The target is a fluoroacetyl-CoA-specific thioesterase-like domain-containing protein from Eubacteriales: MENKTASKTIRVEEEQLACAMGSGSLFVLATPAVAALMEGAAAQLAQELLSSDELTTVGTQISIEHTSPTPLGAEVTAVARLVKTDGRFFYFDVSASDKKGEIAKGTHTRVSVKAVKFQDKADSKFDEV

The starting binder is a 120-residue nanobody: EVQLVESGGGLVQPGGSLTLSCAASGSLAGLDYLAWYRQAPGKKRELVAGITKEGVLYYMDSVKGRFTISRDNAKNSVYLQMNSLRAEDTAVYYCAAVYVSSGFRRKKYWGQGTLVTVSS

Here is the predicted structure of the unmutated complex.
Amino acid sequence: MENKTASKTIRVEEEQLACAMGSGSLFVLATPAVAALMEGAAAQLAQELLSSDELTTVGTQISIEHTSPTPLGAEVTAVARLVKTDGRFFYFDVSASDKKGEIAKGTHTRVSVKAVKFQDKADSKFDEV
Amino acid sequence: EVQLVESGGGLVQPGGSLTLSCAASGSLAGLDYLAWYRQAPGKKRELVAGITKEGVLYYMDSVKGRFTISRDNAKNSVYLQMNSLRAEDTAVYYCAAVYVSSGFRRKKYWGQGTLVTVSS
Repeated sequence: MENKTASKTIRVEEEQLACAMGSGSLFVLATPAVAALMEGAAAQLAQELLSSDELTTVGTQISIEHTSPTPLGAEVTAVARLVKTDGRFFYFDVSASDKKGEIAKGTHTRVSVKAVKFQDKADSKFDEV
Repeated sequence: EVQLVESGGGLVQPGGSLTLSCAASGSLAGLDYLAWYRQAPGKKRELVAGITKEGVLYYMDSVKGRFTISRDNAKNSVYLQMNSLRAEDTAVYYCAAVYVSSGFRRKKYWGQGTLVTVSS
């Protein structure tokens, strides 16, 4: 179970640029977009490891260092590696790269939940009854 | 509420030049970037060149060194100087003003487009 991996690849689109996301002033892949891609890879891996269609995972922490810029139109691949599980918790190392090498690395935590029940809880958060 | 009107398109021979203009009416306050896009028949619209409110420039690879985006704040206008034009530059060119709100929602204001045809 430990050291299993999943990957997710995108081509950088305008909507993921820092200036287009409002997270910076340059036409480069935004750090939050890199984090989203890494989380997507981890979510995919966690889902493959779950034993029931009634379960999913939700993220509880992500921390990354984004150390290299990537331009519009380039391919970026994120990889999530399962480090350990502890009860309902899944712990990942996450990384991302473009054709010139690693652009980001970090850690991510997800927790398994019953999908419908968790959604209902969120939907009723501000209800009284 | 900004209106954008493009002009300067036309028929030009390969290797020729054209200057596209985009006049804005209304306020550009809060703008994040201005950009030129193009759309050839049967193709998706693509970002050609951009300029942020801070003056940072973008060009797609196929136009670098041939196209220049510029802005004239006094005339409330943005321009695309297109040199060394090629057949593959044939498209309808669109000017856009892009705003990103505090909720990370984009709003784009589009011109109606101007046709550039590069043909012998």

The site combines the target's helical residues E14, C19, A20 and M21 with its loop residues G22, S25, L26, F27 and L72, placing a negative charge beside a largely nonpolar patch. Residues are numbered sequentially along each chain, not by an antibody scheme. All structures and binding outcomes here are computed, not measured. Each design is compared with its parent, the best design so far.

What does Y33->F do to affinity? In the starting binder, Y33 of CDR1 hydrogen-bonds to the target's E14 and rests against E14, C19, A20 and F27. Predicted affinity decreases. The variant has no reliable modelled pose, but phenylalanine is tyrosine without its hydroxyl, so losing the bond to E14 is the likely cost.

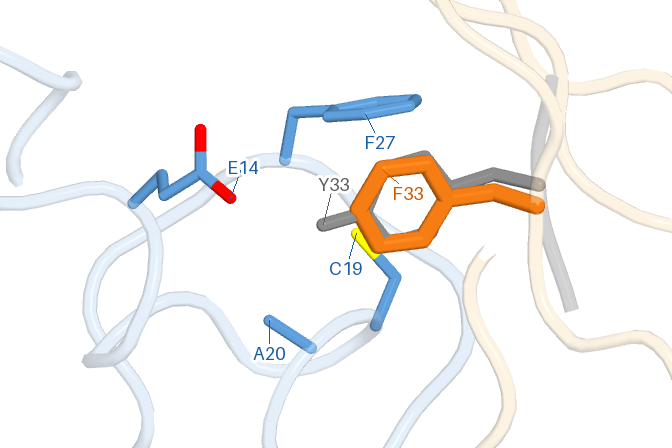
Y33->F, with the old side chain in gray, the new one in orange, and target residues E14, C19, A20 and F27 in blue. Throughout, dashed lines are the polar contacts of just the one model drawn; the description keeps to bonds found in a majority of the models.

Should K108->R, which changes a CDR3 lysine salt-bridged to the target's E14, bind worse than the parent? Yes, it is expected to bind worse. Its placement on the target is uncertain. Since arginine keeps the positive charge, the site may prefer lysine's compact tip to a broad guanidinium group.

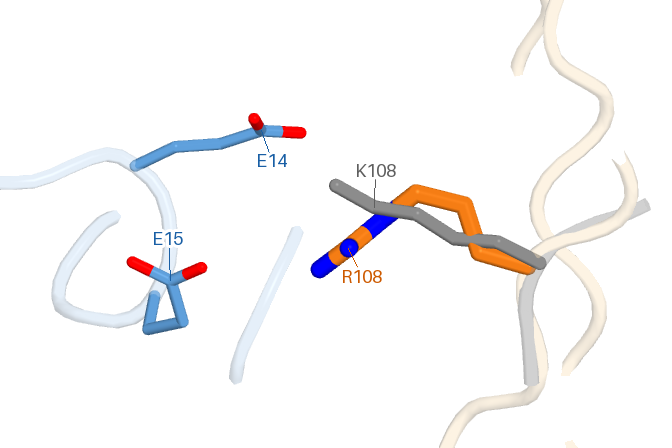
K108->R laid onto the parent's pose, with target residues E14 and E15.

Is the R106->N variant a weaker or stronger partner? R106, in CDR3, hydrogen-bonds to the backbone of the target's E15 and touches E15 and A20. Stronger, the prediction says. N106 bonds to the backbone of A20 instead, and a short amide may pay less to be held still than a long, flexible arginine. This design becomes the parent.

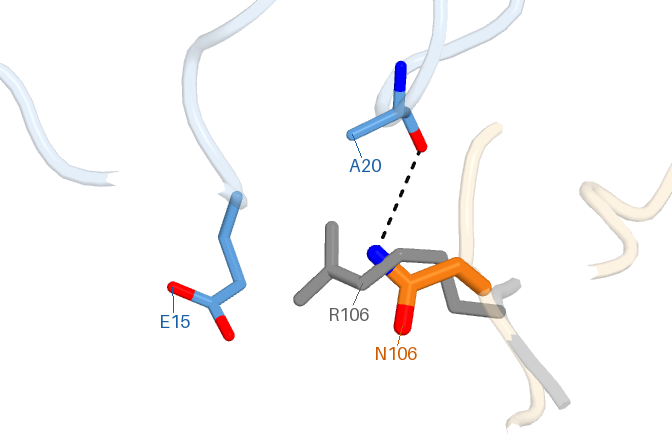
R106->N beside target residues E15 and A20.

Is Y58->I, which replaces a CDR2 ring lying against the target's F27 and L72, worse at binding than the parent? Yes, it is predicted to be far worse, and no dependable pose emerges. Isoleucine is hydrophobic, but its short, branched shape probably cannot cover these residues as a flat ring does.

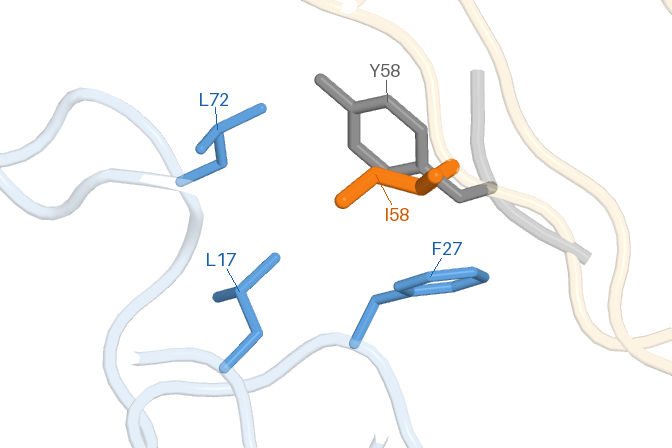
Y58->I with target residues L17, F27 and L72.

How does Y33->L affect affinity, given that the tyrosine bonds to the target's E14 and lies against C19, A20 and F27? Computed affinity falls sharply, and the binder cannot be placed with confidence. Leucine offers neither a hydroxyl nor an aromatic face, so it likely gives up both the hydrogen bond and the ring's fit.

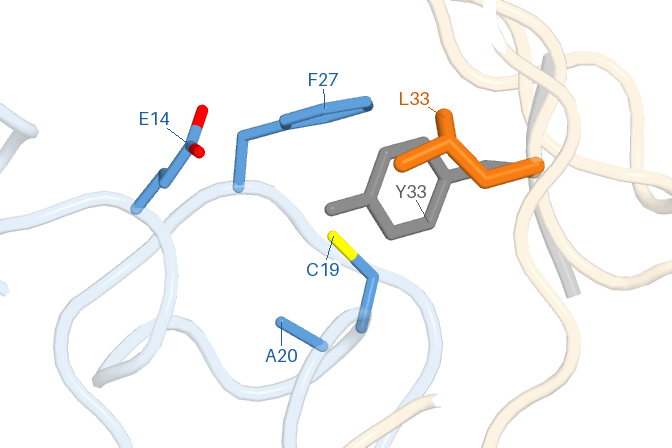
Y33->L among target residues E14, C19, A20 and F27.

Should we expect Y58->K + F104->R to bind worse than the parent? There, Y58 meets the target's F27 and L72, while F104 of CDR3 leans on M21 and G22. Yes, predicted binding is much worse. There is no trustworthy structure to inspect. Flexible, charged side chains are plausibly poor replacements for rings on a nonpolar surface, though neither substitution can be blamed alone.

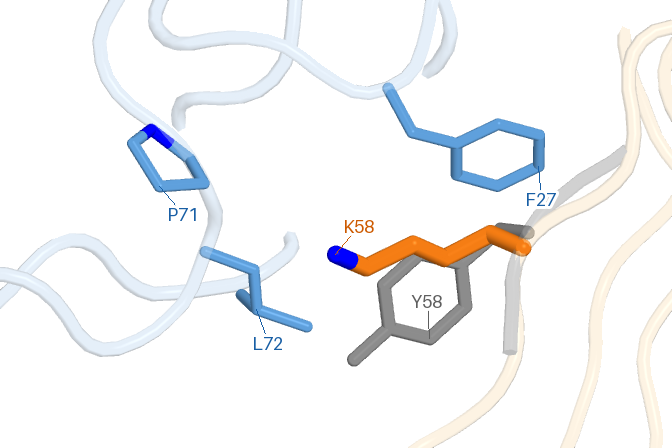
Y58->K with target residues F27, P71 and L72.

Does Y33->H + F104->N make a weaker or stronger partner? These replace the tyrosine bonded to the target's E14 and the phenylalanine resting on its M21 and G22. Far weaker, by the prediction, with the binding geometry left unresolved. Both new side chains are smaller and more polar, and histidine may not reach E14 as tyrosine does, but their effects cannot be separated.

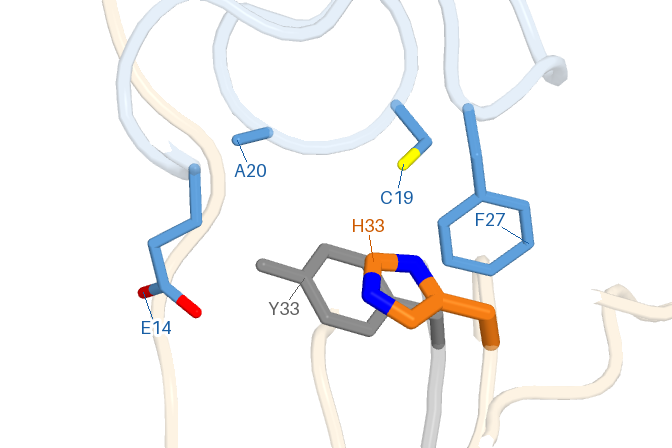
Y33->H with target residues E14, C19, A20 and F27.

Is Y58->F, which takes the hydroxyl off the ring touching the target's F27 and L72, worse at binding? Yes, it is computed to be worse, though by less than Y58->I. F58 still meets both residues, which supports a role for the ring. Elsewhere, the binder's F104 loses contact with the target's G22. The contacts do not show why the hydroxyl matters.

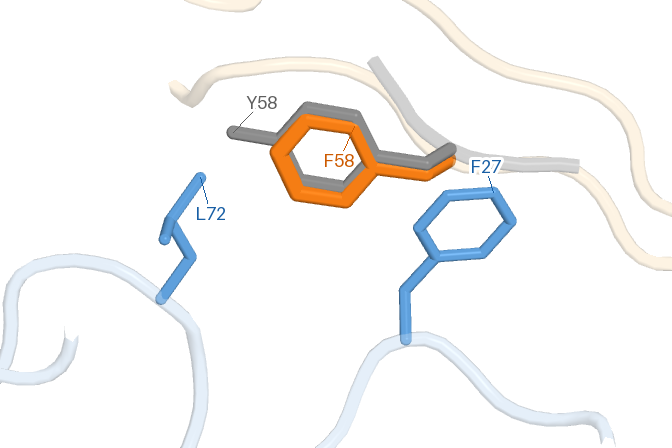
Y58->F next to target residues F27 and L72.

What is the effect of Y33->V + I51->M? Y33 spans the target's E14, C19, A20 and F27, whereas I51 of CDR2 only grazes F27. Predicted affinity drops steeply, and no convincing complex forms in the model. The other Y33 designs make the small valine the natural suspect, although the methionine may contribute.

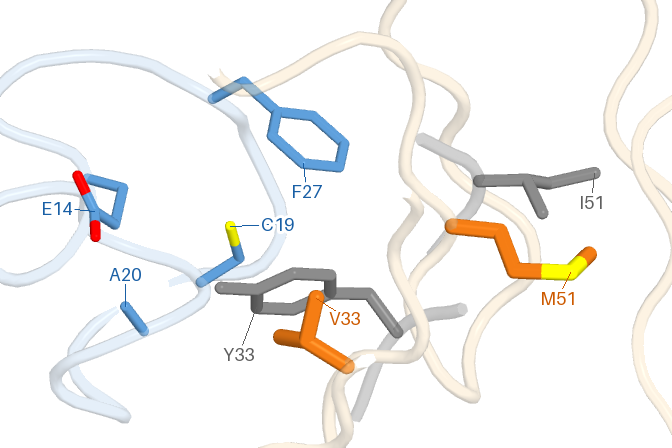
Y33->V + I51->M with target residues E14, C19, A20 and F27.

Should Y58->F + K108->L bind worse than the parent? Y58 sits against the target's F27 and L72, and in this parent K108 forms salt bridges with both E14 and E15. Yes, it is expected to bind far worse, and its pose is uncertain. Y58->F alone costs less, so the extra loss probably comes from leucine, which cannot pair with the glutamates.

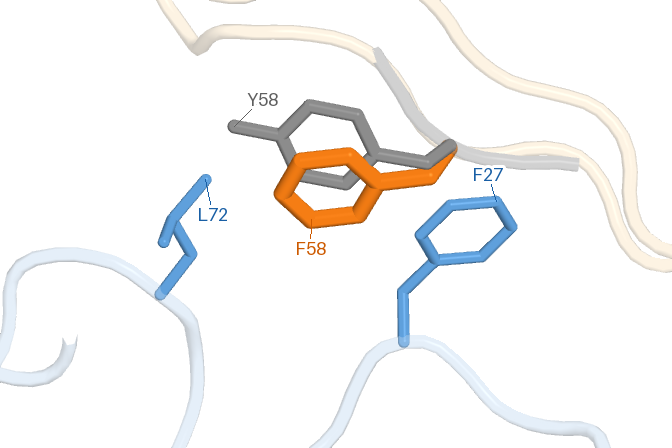
Y58->F laid onto the parent's pose, with target residues F27 and L72.

Is V100->I, which enlarges a CDR3 valine touching the target's A20 and G22, a weaker or stronger partner? Weaker, it appears from the computation. No firm pose is available to explain why. Contact with alanine and glycine brings a side chain close to the target's backbone, so there may be little room for another carbon.

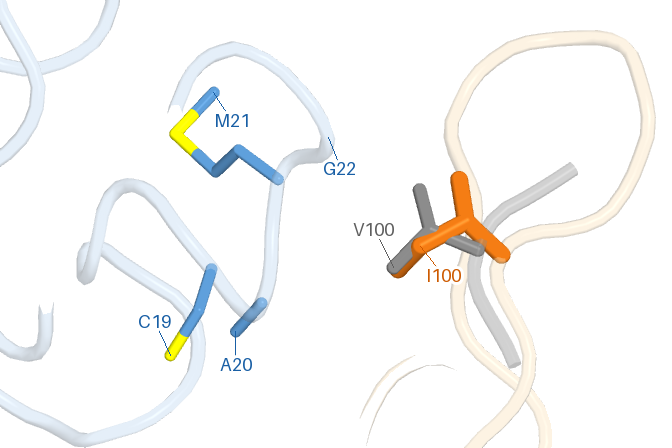
V100->I with target residues C19, A20, M21 and G22.

Is Y33->N worse at binding than the parent, whose tyrosine bonds to the target's E14 and covers C19, A20 and F27? Yes, far worse in the prediction, with no well-defined pose. Asparagine can donate a hydrogen bond, but it is probably too short to make this one and too small to fill the ring's place.

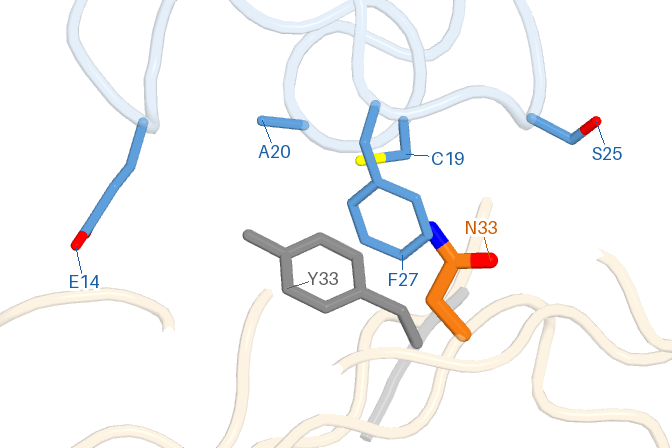
Y33->N with target residues E14, C19, A20, S25 and F27.

What happens to affinity with D32->N + L34->V? Both lie in CDR1, where D32 just brushes the target's C19 and L34 makes no lasting contact. Predicted affinity increases. N32 lightly touches C19 and G22, and V34 still has no steady contact, so the interface offers little explanation. Removing a negative charge near an acidic site could help, as could a shift in how the neighboring Y33 is held. Both substitutions join N106 in the new parent.

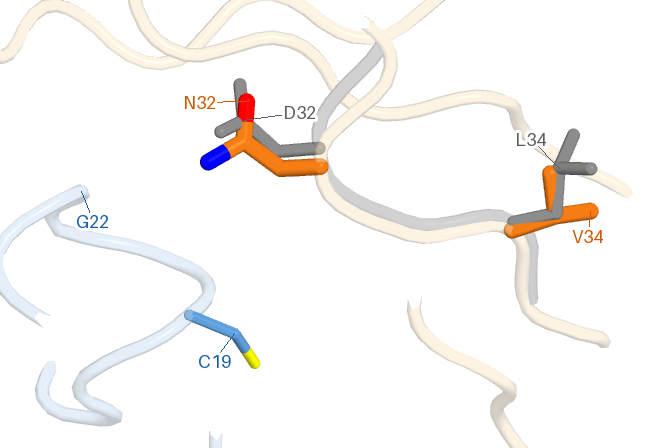
D32->N + L34->V with target residues C19 and G22.

Should V56->I, at a CDR2 position resting on the target's L26, bind worse than the parent? No, it is predicted to bind about the same. I56 keeps the contact with L26, suggesting that either branched hydrophobic side chain serves here. The parent keeps its valine.

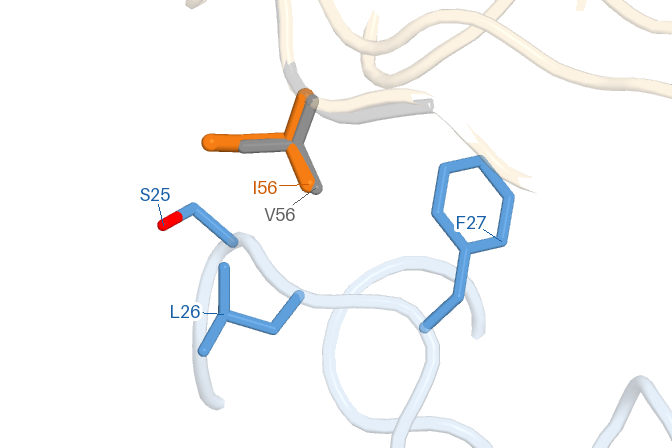
V56->I beside target residues S25, L26 and F27.

Does L31->F, at a CDR1 position with no consistent target contact, give a weaker or stronger partner? Stronger, according to the prediction. F31 makes no steady contact either, so the interface does not explain the gain. The larger ring might help CDR1 settle into its binding shape. This substitution is carried forward.

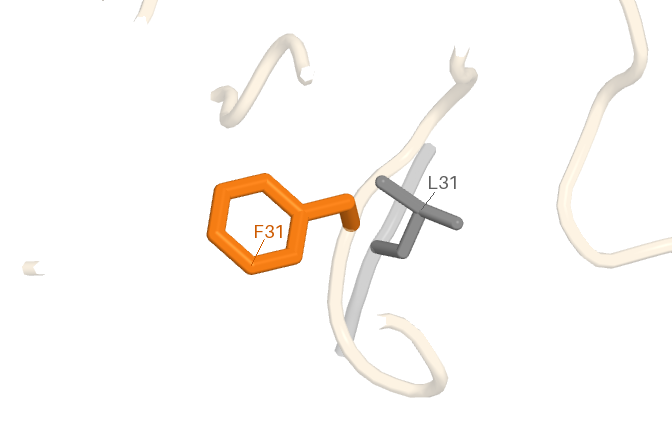
L31->F, with no target residue close enough to be drawn.

Is T52->N + S101->D worse at binding than the parent? T52 of CDR2 touches the target's C19 and F27, while S101 of CDR3 has no regular contact. No, it is predicted to be better. N52 gives up C19, stays against F27 and hydrogen-bonds to the backbone of the target's S25. The binder's nearby E54 also goes from touching S25 to hydrogen-bonding with it, while D101 gains no steady contact. The new bonds are a plausible cause, but neither substitution is tested alone. Both are kept.

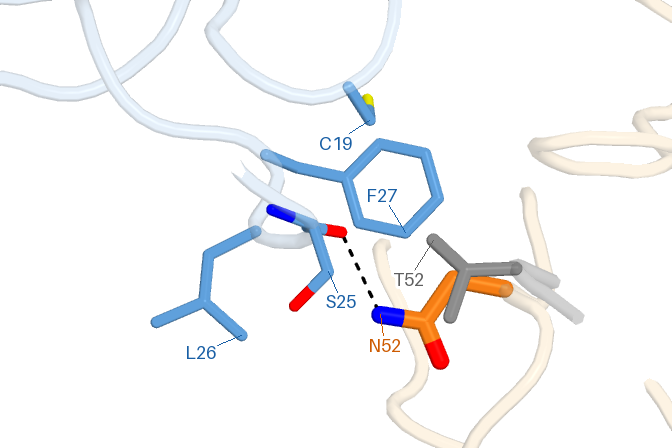
T52->N with target residues C19, S25, L26 and F27.

The best design overall carries L31->F + D32->N + L34->V + T52->N + S101->D + R106->N. It is predicted to bind far better than the starting nanobody, with a confidently modelled interface.

Its sequence is: EVQLVESGGGLVQPGGSLTLSCAASGSLAGFNYVAWYRQAPGKKRELVAGINKEGVLYYMDSVKGRFTISRDNAKNSVYLQMNSLRAEDTAVYYCAAVYVDSGFRNKKYWGQGTLVTVSS

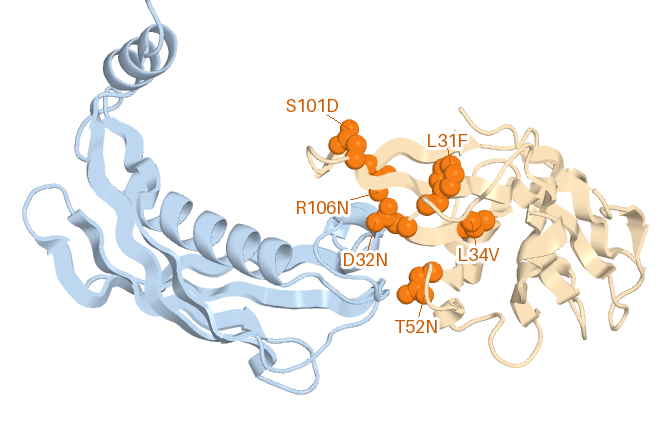
The final complex, with the target in pale blue, the binder in pale orange, and side chains that differ from the start as orange spheres.

So what does this target want from a binder? The predictions favor surrounding its E14 with polar partners: hydrogen bonds from the binder's Y33 and framework Y37, and a salt bridge from K108. Tyrosine seems to suit position 33 because it supplies both a hydroxyl for E14 and a ring for the target's C19, A20 and F27. At 108, lysine is favored even over arginine.

On the nonpolar surface, the predictions favor tyrosine at binder position 58 against the target's F27 and L72, a compact valine at 100 against A20 to G22, and either valine or isoleucine at 56 against L26. The binder's L47 and F104 add packing, though L47, like Y37, is never varied, and F104 changes only alongside other positions.

Short amides fit where the target offers backbone to bond with, as N106 does at A20 and, with less direct evidence, N52 at S25. Positions with little or no contact, such as the binder's 31, are also worth exploring. The changes to avoid, by these predictions, are replacing the tyrosine at 33 or 58, especially with something nonaromatic, removing the charge at 108, and adding bulk at 100.